The target is phosphoheptose isomerase, with the sequence: MYQDLIRNELNKALQTLQNFLSDERHIQSIEDAAKLIADTFKAGGKVLSCGNGGSHCDAMHFAEELTGRYRENRPGYPAIAISDPSHLSCVSNDFGYEQVFSRYVEAVGNKGDVLVGISTSGNSANIIRAIDAARAKGMRVIVLTGKEGGKMAGSADVEIRVPHFGYADRIQEIHIKAIHILILLIEKEMVAQG

The starting binder is a nanobody, numbered sequentially along its chain: DVQLVESGGGLVQPGGSLRLSCAASGFTSSISIMGWFRQAPGKEREFIGAIFRKDGYTWYAYSEKGRFTISRDNSKNTLYLQMNSLRPEDTAVYYCALFRADSDDGEGEIYWGQGTLVTVSS

Folding the sequences together gives this model.
């Protein structure tokens, strides 16, 4: 019978969320990230998002919620997940997978834009390269990380870090919660300004 | 080979204190998190708290905050759990654990100690 296993896994997720919620630093980071992104949209800039595996799905989810709709109807906001299969294929083949996000940032990023990098370990090489490219372009950087923040710790304008003992799945669950909250706050910031 | 050996368990009266130790050996710089868990009779193993190797940041299960303190001696690769104001419901086997990353993508393995029994009874 799997019911005890199921309850145990759900309790681990609950505990991860409770620990995250109990630290004001994480709450402040979500607010700061949302305000930074909203300010970017008000200034005519855009957001690029990137991640690997489940974090790739999160990057796409984030961008889709901005260009499309979350809860209430409102204008689309300019966000692009770095996910074009032709681009990923070409850059992977010709330059290596480590370059797929940074190459896109070099080509498409503009001064004043924001990069949102998502890495549960904080160590993903292609995200680190994207951060470097964003900085070189005069972009601001937000990262969603986990554990101790890895190599990405201290490298971003805003870091939303999920401390967790264990596998990446519990971290990704908090990341998608943070993403939904970011969208909500961005919407409120954009509506409040008219 | 990573090895974790807990010590310091035993019988203690309600209101008492214990300090558990966990000696870790055979690990590399890829180990990022060390933590404490416990398992009471008939219950699932539950998280108590953990510490990041890199900067010493600690966090605790919400229900355990206040009575238990985690600390580490990096020079001895030793993790500690200070337990105060012990209650009969704290009776459990206490496990040390660590997470060793096996790649930059954040995947890895959890290593467990054998556990040390703490009994809180008058």
């Amino acid at each position: 019978m799997y019911q005890d296993l199921i309850r145990n896994e759900l309790n681990k997720a609950l505990q991860t969320l409770q620990n995250f919620l109990s630290d004001e630093r994480h709450i402040q980071s979500i607010e700061d990230a949302a305000k930074l992104i909203a300010d970017t949209f008000k200034a005519g800039g855009k957001v690029l998002s990137c991640g690997n595996g489940g974090s790739h799905c999160d990057a796409m989810h984030f961008a889709e919620e901005l260009t499309g709709r979350y809860r209430e109807n409102r204008p689309g906001y300019p966000a692009i997940a770095i996910s074009d299969p032709s681009h990923l294929s070409c850059v992977s083949n010709d330059f290596g997978y480590e370059q797929v996000f940074s190459r896109y940032v070099e080509a498409v990023g503009n001064k004043g834009d924001v990069l949102v990098g998502i890495s549960t370990s904080g160590n993903s090489a292609n995200i680190i390269r994207a951060i470097d490219a964003a900085r070189a372009k005069g972009m601001r950087v937000i990262v969603l990380t986990g554990k101790e923040g890895g190599k990405m710790a201290g490298s971003a304008d805003v870091e939303i870090r999920v401390p967790h003992f264990g596998y990446a799945d519990r971290i990704q669950e908090i990341h998608i919660k943070a993403i939904h909250i970011l969208i909500l706050l961005i919407e409120k910031e954009m509506v409040a300004q008219g | 080979d990573v090895q974790l050996v807990e010590s310091g368990g035993g019988l203690v009266q309600p209101g008492g204190s214990l300090r558990l130790s966990c000696a870790a050996s055979g690990f590399t710089s890829s180990i990022s998190i060390m933590g404490w868990f416990r398992q009471a009779p008939g219950k699932e193993r539950e998280f108590i708290g953990a510490i990041f190797r890199k900067d010493g940041y600690t966090w605790y299960a919400y229900s355990e905050k206040g009575r238990f303190t985690i600390s580490r001696d990096n020079s001895k690769n030793t993790l500690y759990l200070q337990m105060n104001s012990l209650r009969p419901e704290d009776t459990a086997v206490y496990y040390c654990a660590l997470f060793r990353a096996d790649s930059d993508d954040g995947e890895g393995e959890i290593y467990w100690g054998q556990g040390t029994l703490v009994t809180v009874s008058s």

All structures and effects on binding described here are computed, and none has been measured.

## Mutant 1: I33A

The change I33A seems not to matter for predicted binding. It trims a branched hydrophobic side chain in CDR1 to a methyl group. Neither this mutant nor the starting design can be placed reliably on the target, so contacts cannot explain the result. The starting design remains the current lead.

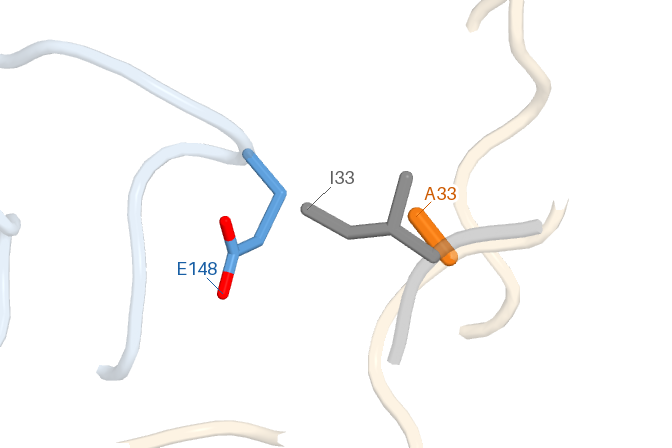
I33A near target E148, with the old binder laid onto the new pose, the old side chain in gray, the new one in orange and the target's residues in blue. Only one of the repeated predictions is pictured each time, with dashes for its possible hydrogen bonds; the text follows the consensus of the predictions, so the two can differ.

## Mutant 2: I33F and F52Y

On this prediction, I33F with F52Y would make binding weaker. The first change puts an aromatic ring into CDR1, and the second adds a hydroxyl to a ring in CDR2. The binding mode stays uncertain, leaving no structural explanation, and neither change is kept.

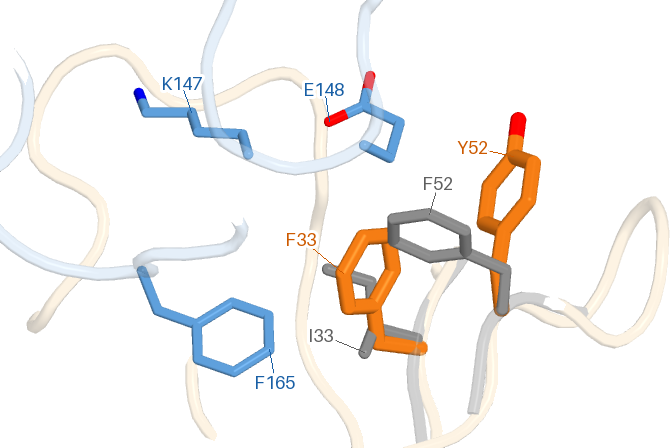
I33F and F52Y near target K147, E148 and F165, with the old binder laid onto the new pose.

## Mutant 3: F52D and W59Y

Consider F52D with W59Y: relative to the current lead, predicted affinity is lowered. Both changes make CDR2 more polar, one exchanging a ring for a carboxylate and the other an indole for a smaller phenol. There are again no dependable contacts to compare, and the pair is dropped.

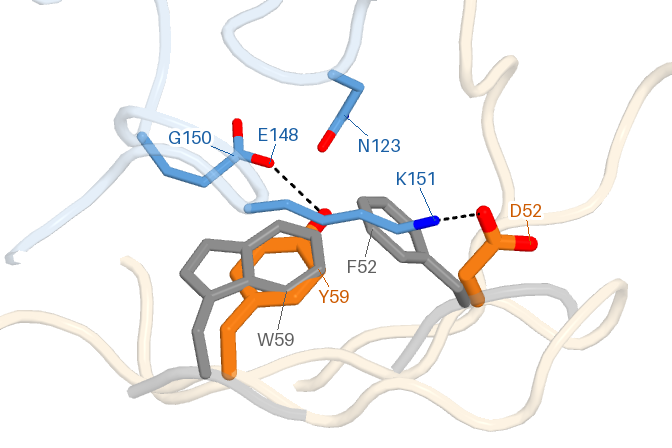
F52D and W59Y near target N123, E148, G150 and K151, with the old binder laid onto the new pose.

## Mutant 4: F52N and D104L

The modelled affinity of the mutant carrying F52N and D104L sinks below that of the current lead. A CDR2 ring becomes a small amide, while a CDR3 acid becomes hydrophobic. With the binder's placement still unresolved, the cause is unknown, and the starting design stays in the lead.

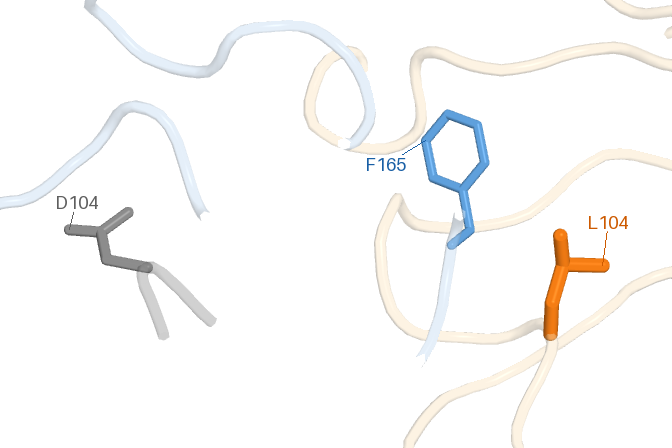
D104L near target F165, with the old binder laid onto the new pose.

## Mutant 5: M34D and W59F

Against the target, the mutant with M34D and W59F is predicted to perform better than the current lead. The binder now adopts a credible pose, in which F59 in CDR2 rests against target P163 and H164, and D34 in CDR1 just grazes target F165.

A phenyl ring is a reasonable partner for the rings of proline and histidine, whereas the marginal contact of D34 says little about the effect of replacing methionine with a short acid. This comparison cannot divide the credit. Both changes pass into the new lead.

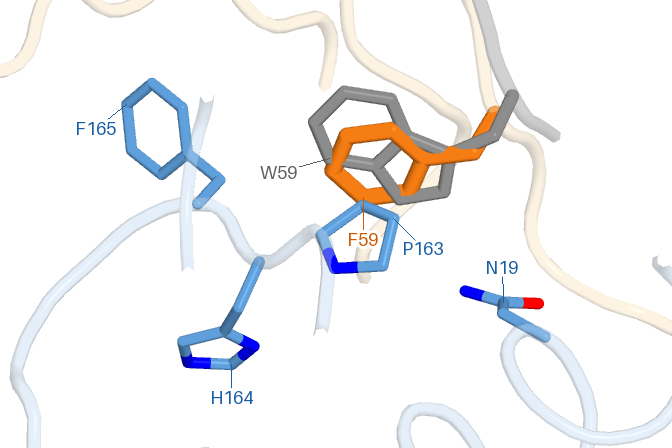
W59F beside target N19, P163, H164 and F165.

## Mutant 6: D55F and L98F

When D55F and L98F are put into the binder, predicted affinity falls sharply. In the current lead, D55 in CDR2 forms a salt bridge with target R161, and L98 in CDR3 only brushes target F165. The mutant has no reliable placement. Phenylalanine cannot replace the charge pairing, and a ring at position 98 may crowd the base of CDR3, so either change could be responsible. Both are discarded.

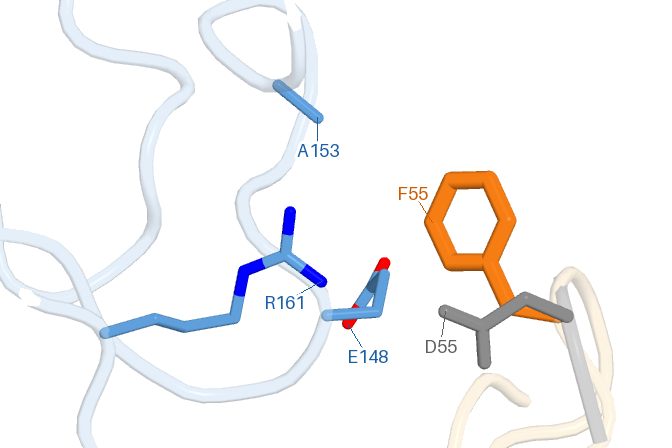
D55F near target E148, A153 and R161, with the mutant laid onto the earlier design's pose.

## Mutant 7: F52Y and D105Y

Together, F52Y and D105Y seem to hurt predicted binding badly. Binder F52 lies against target K147, E148 and P163 in the current lead, and D105 in CDR3 makes a backbone hydrogen bond to target T120. With the two tyrosines, the pose becomes uncertain. The added hydroxyl may fit poorly at position 52, or the larger residue at 105 may displace the loop. The lead is unchanged.

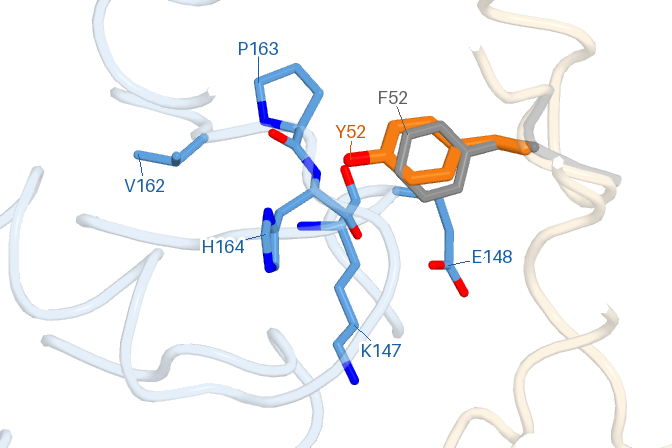
F52Y near target K147, E148, V162, P163 and H164, with the mutant laid onto the earlier design's pose.

## Mutant 8: F59W

On this prediction, F59W would make binding weaker. The restored tryptophan meets target P163 and H164 just as phenylalanine does, so the differences lie elsewhere. Binder S32 gains contact with target E148, and binder F52 with target R161, but binder K54 leaves target E148 and binder F99 leaves target G166 and Y167. In this background, the larger ring may shift the binder at the expense of CDR3. The current lead keeps F59.

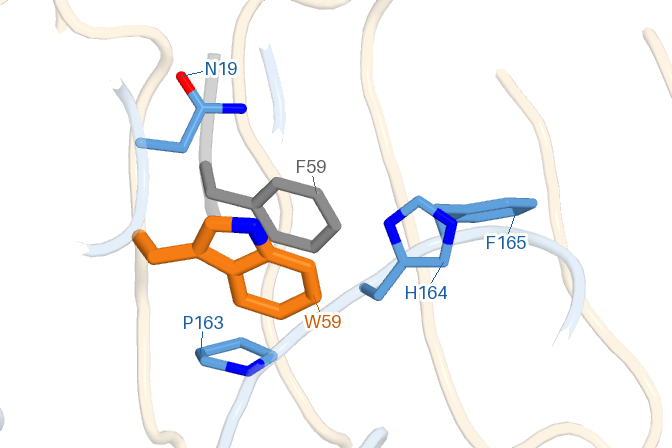
F59W beside target N19, P163, H164 and F165.

## Mutant 9: G106Y and I110P

Consider G106Y with I110P, both in CDR3: computed affinity is greatly lowered relative to the current lead. Beforehand, the backbone of G106 hydrogen-bonds to target K147, and I110 sits against target F165 and Y167. Afterwards, no trustworthy pose remains. Glycine permits backbone angles that tyrosine disfavors, and proline restricts the chain, so either change could distort the loop. Neither is carried forward.

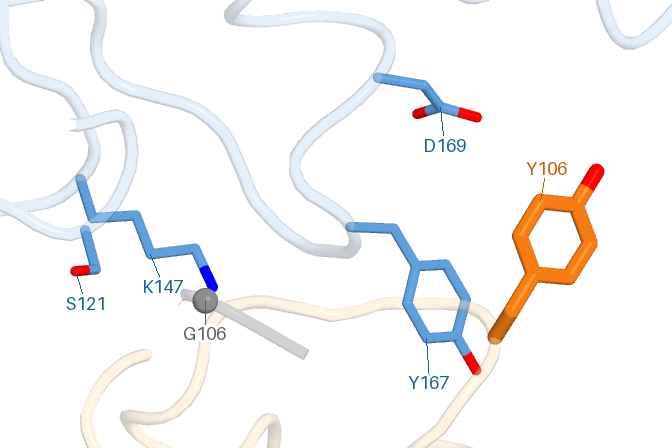
G106Y near target S121, K147, Y167 and D169, with the mutant laid onto the earlier design's pose.

## Mutant 10: K54T

The K54T mutant's affinity is expected to sink below that of the current lead. In CDR2, K54 runs alongside target E148 and donates a hydrogen bond to the backbone of target G150. Threonine is uncharged and probably too short to reach that backbone, which may explain why the mutant's placement is uncertain. Lysine is retained.

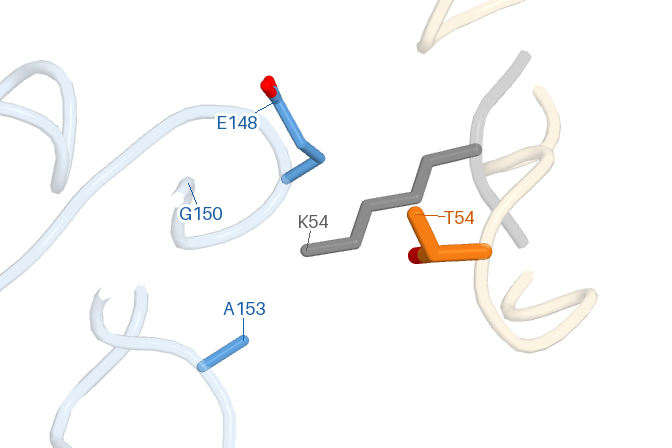
K54T beside target E148, G150 and A153.

## Mutant 11: A97F and D104Q

The mutant with A97F and D104Q, both in CDR3, is predicted to perform far worse against the target than the current lead. In the lead, A97 touches target F165, while D104 contacts target N123 and makes a backbone hydrogen bond to target S121. The mutant cannot be positioned with confidence. A ring may be too large where a methyl group already reaches the target, although D104Q could also contribute. The pair is set aside.

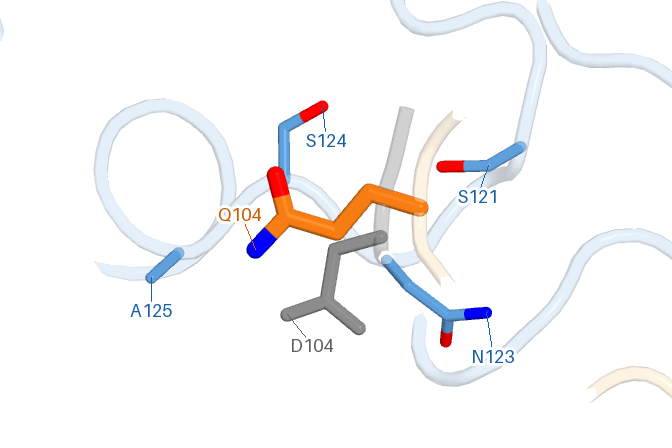
D104Q beside target S121, N123, S124 and A125.

## Mutant 12: F59W and F99Q

When F59W and F99Q are put into the binder, predicted affinity rises. In CDR3, F99 offers only packing, against target F165, G166 and Y167. Q99 still contacts F165 and G166, and adds hydrogen bonds to target K147 and the G166 backbone. Binder W59 reaches target N19 as well as P163 and H164.

Elsewhere, binder I33 and E107 gain contact with target K147 and Y167, respectively, and binder Y57 hydrogen-bonds to target H26. Binder D104 and I110 lose their packing with target N123 and Y167, and binder D105 loses its bond to target T120.

Because F59W alone is unfavorable in mutant 8, the gain can be assigned to F99Q, at least alongside W59. Its amide probably satisfies polar groups that a phenyl ring cannot. This mutant becomes the current lead, carrying D34, W59 and Q99.

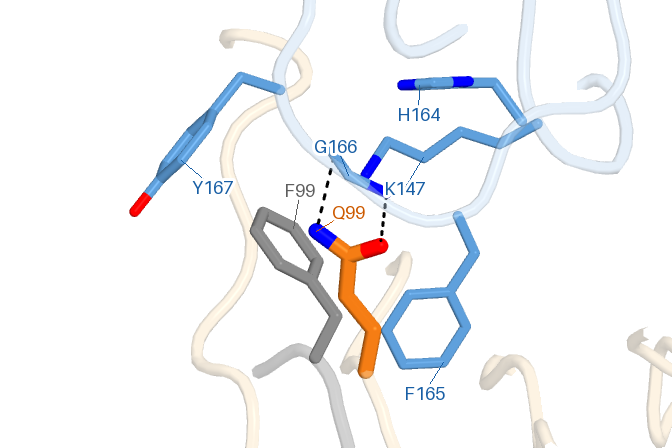
F99Q beside target K147, H164, F165, G166 and Y167.

## Mutant 13: I33A and Q99F

The combination of I33A and Q99F seems to hurt modelled binding severely. Both positions still touch target F165, but both lose target K147, and position 99 also loses target G166. Binder F37, E44 and Y57 part from target F165, N8 and P163, respectively, and new contacts with target E148, R161 and R25 evidently do not compensate. Loss of the glutamine's hydrogen bonds is a likely cause, though I33A need not be as harmless here as in the starting design. The lead stands.

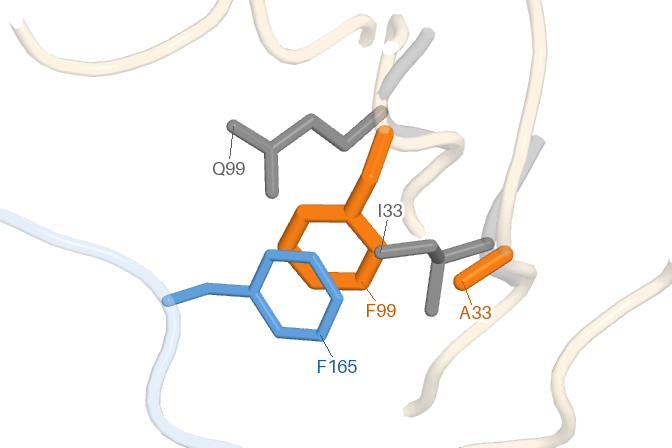
I33A and Q99F near target F165, with the old binder laid onto the new pose.

## Mutant 14: S103L and D104T

On this prediction, S103L with D104T would weaken binding. In the current lead, these CDR3 residues make backbone hydrogen bonds to target N123 and S121, respectively, whereas their replacements make only glancing contact. Side chains influence backbone shape, so the bulkier leucine or the β-branched threonine may move the loop out of bonding position. Neither is adopted.

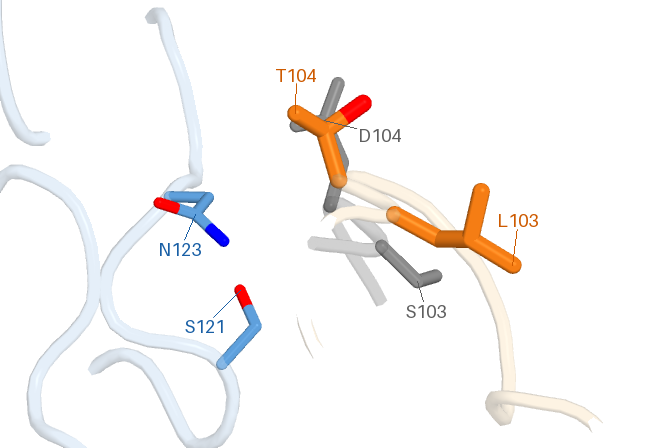
S103L and D104T beside target S121 and N123.

## Mutant 15: I33L

Consider I33L: relative to the current lead, predicted affinity is neither appreciably raised nor lowered. Leucine preserves the contact with target F165 but gives up target K147. Binder A50 and W59 also come to rest on F165, while binder D55 loses its salt bridge to target R161 and binder Y57 its hydrogen bond to target H26. The added packing may roughly offset the polar losses. The lead keeps I33.

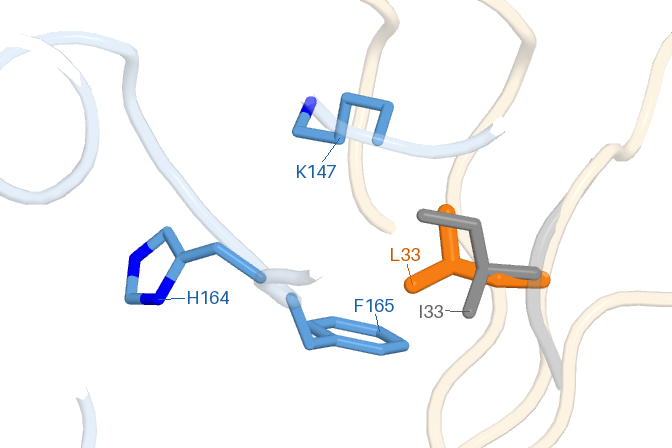
I33L beside target K147, H164 and F165.

## Mutant 16: Q99P

The Q99P mutant's computed affinity sinks far below that of the current lead. Proline still touches target F165, but makes neither of glutamine's hydrogen bonds to target K147 and G166. Binder E107 also loses its bond to the backbone of target A168. Although binder S32 gains packing and a hydrogen bond with target E148, binder D102 now lies near that same residue, bringing like charges together. Proline probably both removes useful polar bonds and reshapes CDR3, and Q99 stays.

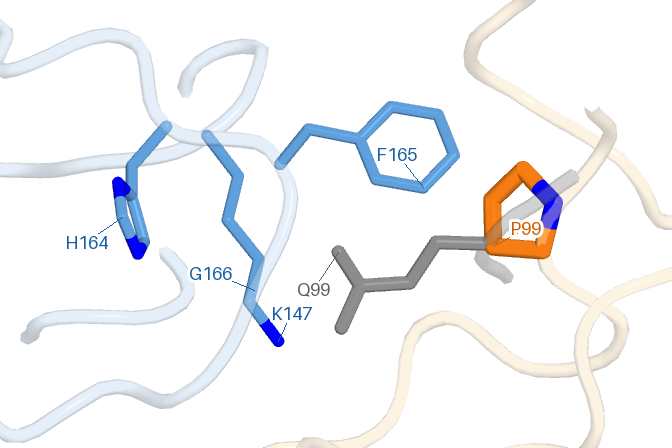
Q99P beside target K147, H164, F165 and G166.

## Mutant 17: Q99F and D105F

Against the target, the mutant with Q99F and D105F is expected to perform far worse than the current lead. The changes remove the amide that bonds to target K147 and G166, and put a large hydrophobic ring where D105 only skims target T120, S121 and A168. No dependable pose results. This agrees with a preference for glutamine at position 99, although the effect of D105F cannot be separated. Both changes are dropped.

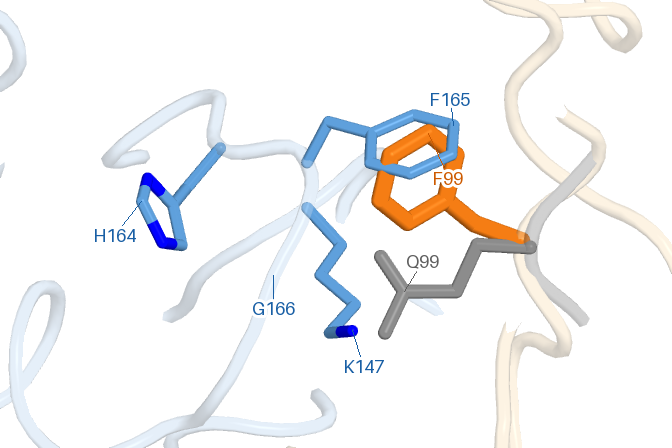
Q99F near target K147, H164, F165 and G166, with the mutant laid onto the earlier design's pose.

## Mutant 18: F52A

When F52A is put into the binder, predicted affinity rises. The CDR2 phenylalanine contacts target K147, E148 and P163, whereas alanine touches only E148. In exchange, binder E107 forms a salt bridge with target K147, binder Y57 settles against target R161, and binder T58 makes a backbone hydrogen bond to target R25. Binder D55 loses its salt bridge to R161, and Y57 its hydrogen bonds to target D23 and H26.

Removing the ring may let neighboring residues fit better around this charged patch, even though position 52 itself touches less of it. The change is kept.

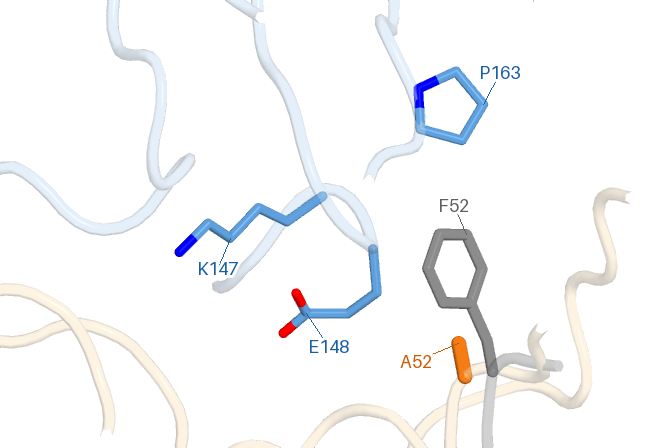
F52A beside target K147, E148 and P163.

## The resulting design and its interface

The best design overall is mutant 18, which differs from the start by M34D, F52A and F99Q. It is predicted to bind far better than the starting design, and its interface is modelled with moderate confidence.

Its sequence is: DVQLVESGGGLVQPGGSLRLSCAASGFTSSISIDGWFRQAPGKEREFIGAIARKDGYTWYAYSEKGRFTISRDNSKNTLYLQMNSLRPEDTAVYYCALQRADSDDGEGEIYWGQGTLVTVSS

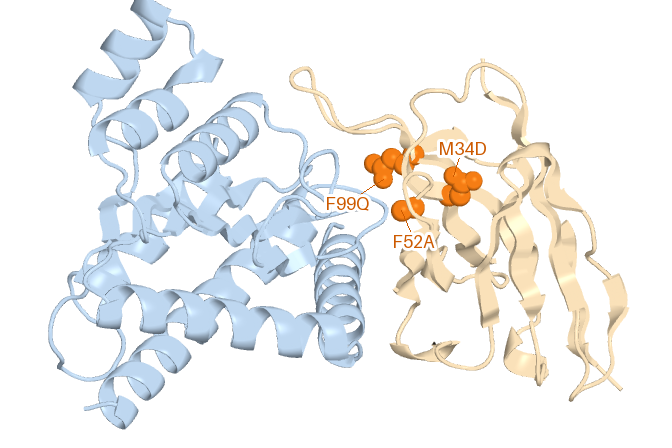
The whole final complex, with the target in pale blue, the binder in pale orange and the side chains that differ from the start as orange spheres.

The predictions favor a binder that surrounds target F165 with mostly nonpolar side chains, here I33, A97, I110 and the framework residues F37 and F47. Leucine serves about as well as isoleucine at position 33. The binder's aromatic Y57 and W59 cover target P163 and its neighbors, although phenylalanine is preferred at 59 when position 99 is also phenylalanine. Framework residues E44, Y62 and K65 extend the interface to the helical region around target N8, N19 and S22.

Beside this hydrophobic center, the predictions favor polar groups with enough reach. These include glutamine at binder position 99 for the backbone of target G166, and lysine at 54 for that of target G150. The binder's acidic D102 and E107 pair with target K147, and at nearby binder position 52 a small alanine is preferred to phenylalanine.

The predictions disfavor proline or phenylalanine at binder position 99, and shortening K54 to threonine. With less certainty, because the changes come in pairs, they also argue against new aromatic bulk at 55, 97, 98, 105 or 106, proline at 110, and replacements at 103 and 104 that could disturb the CDR3 backbone.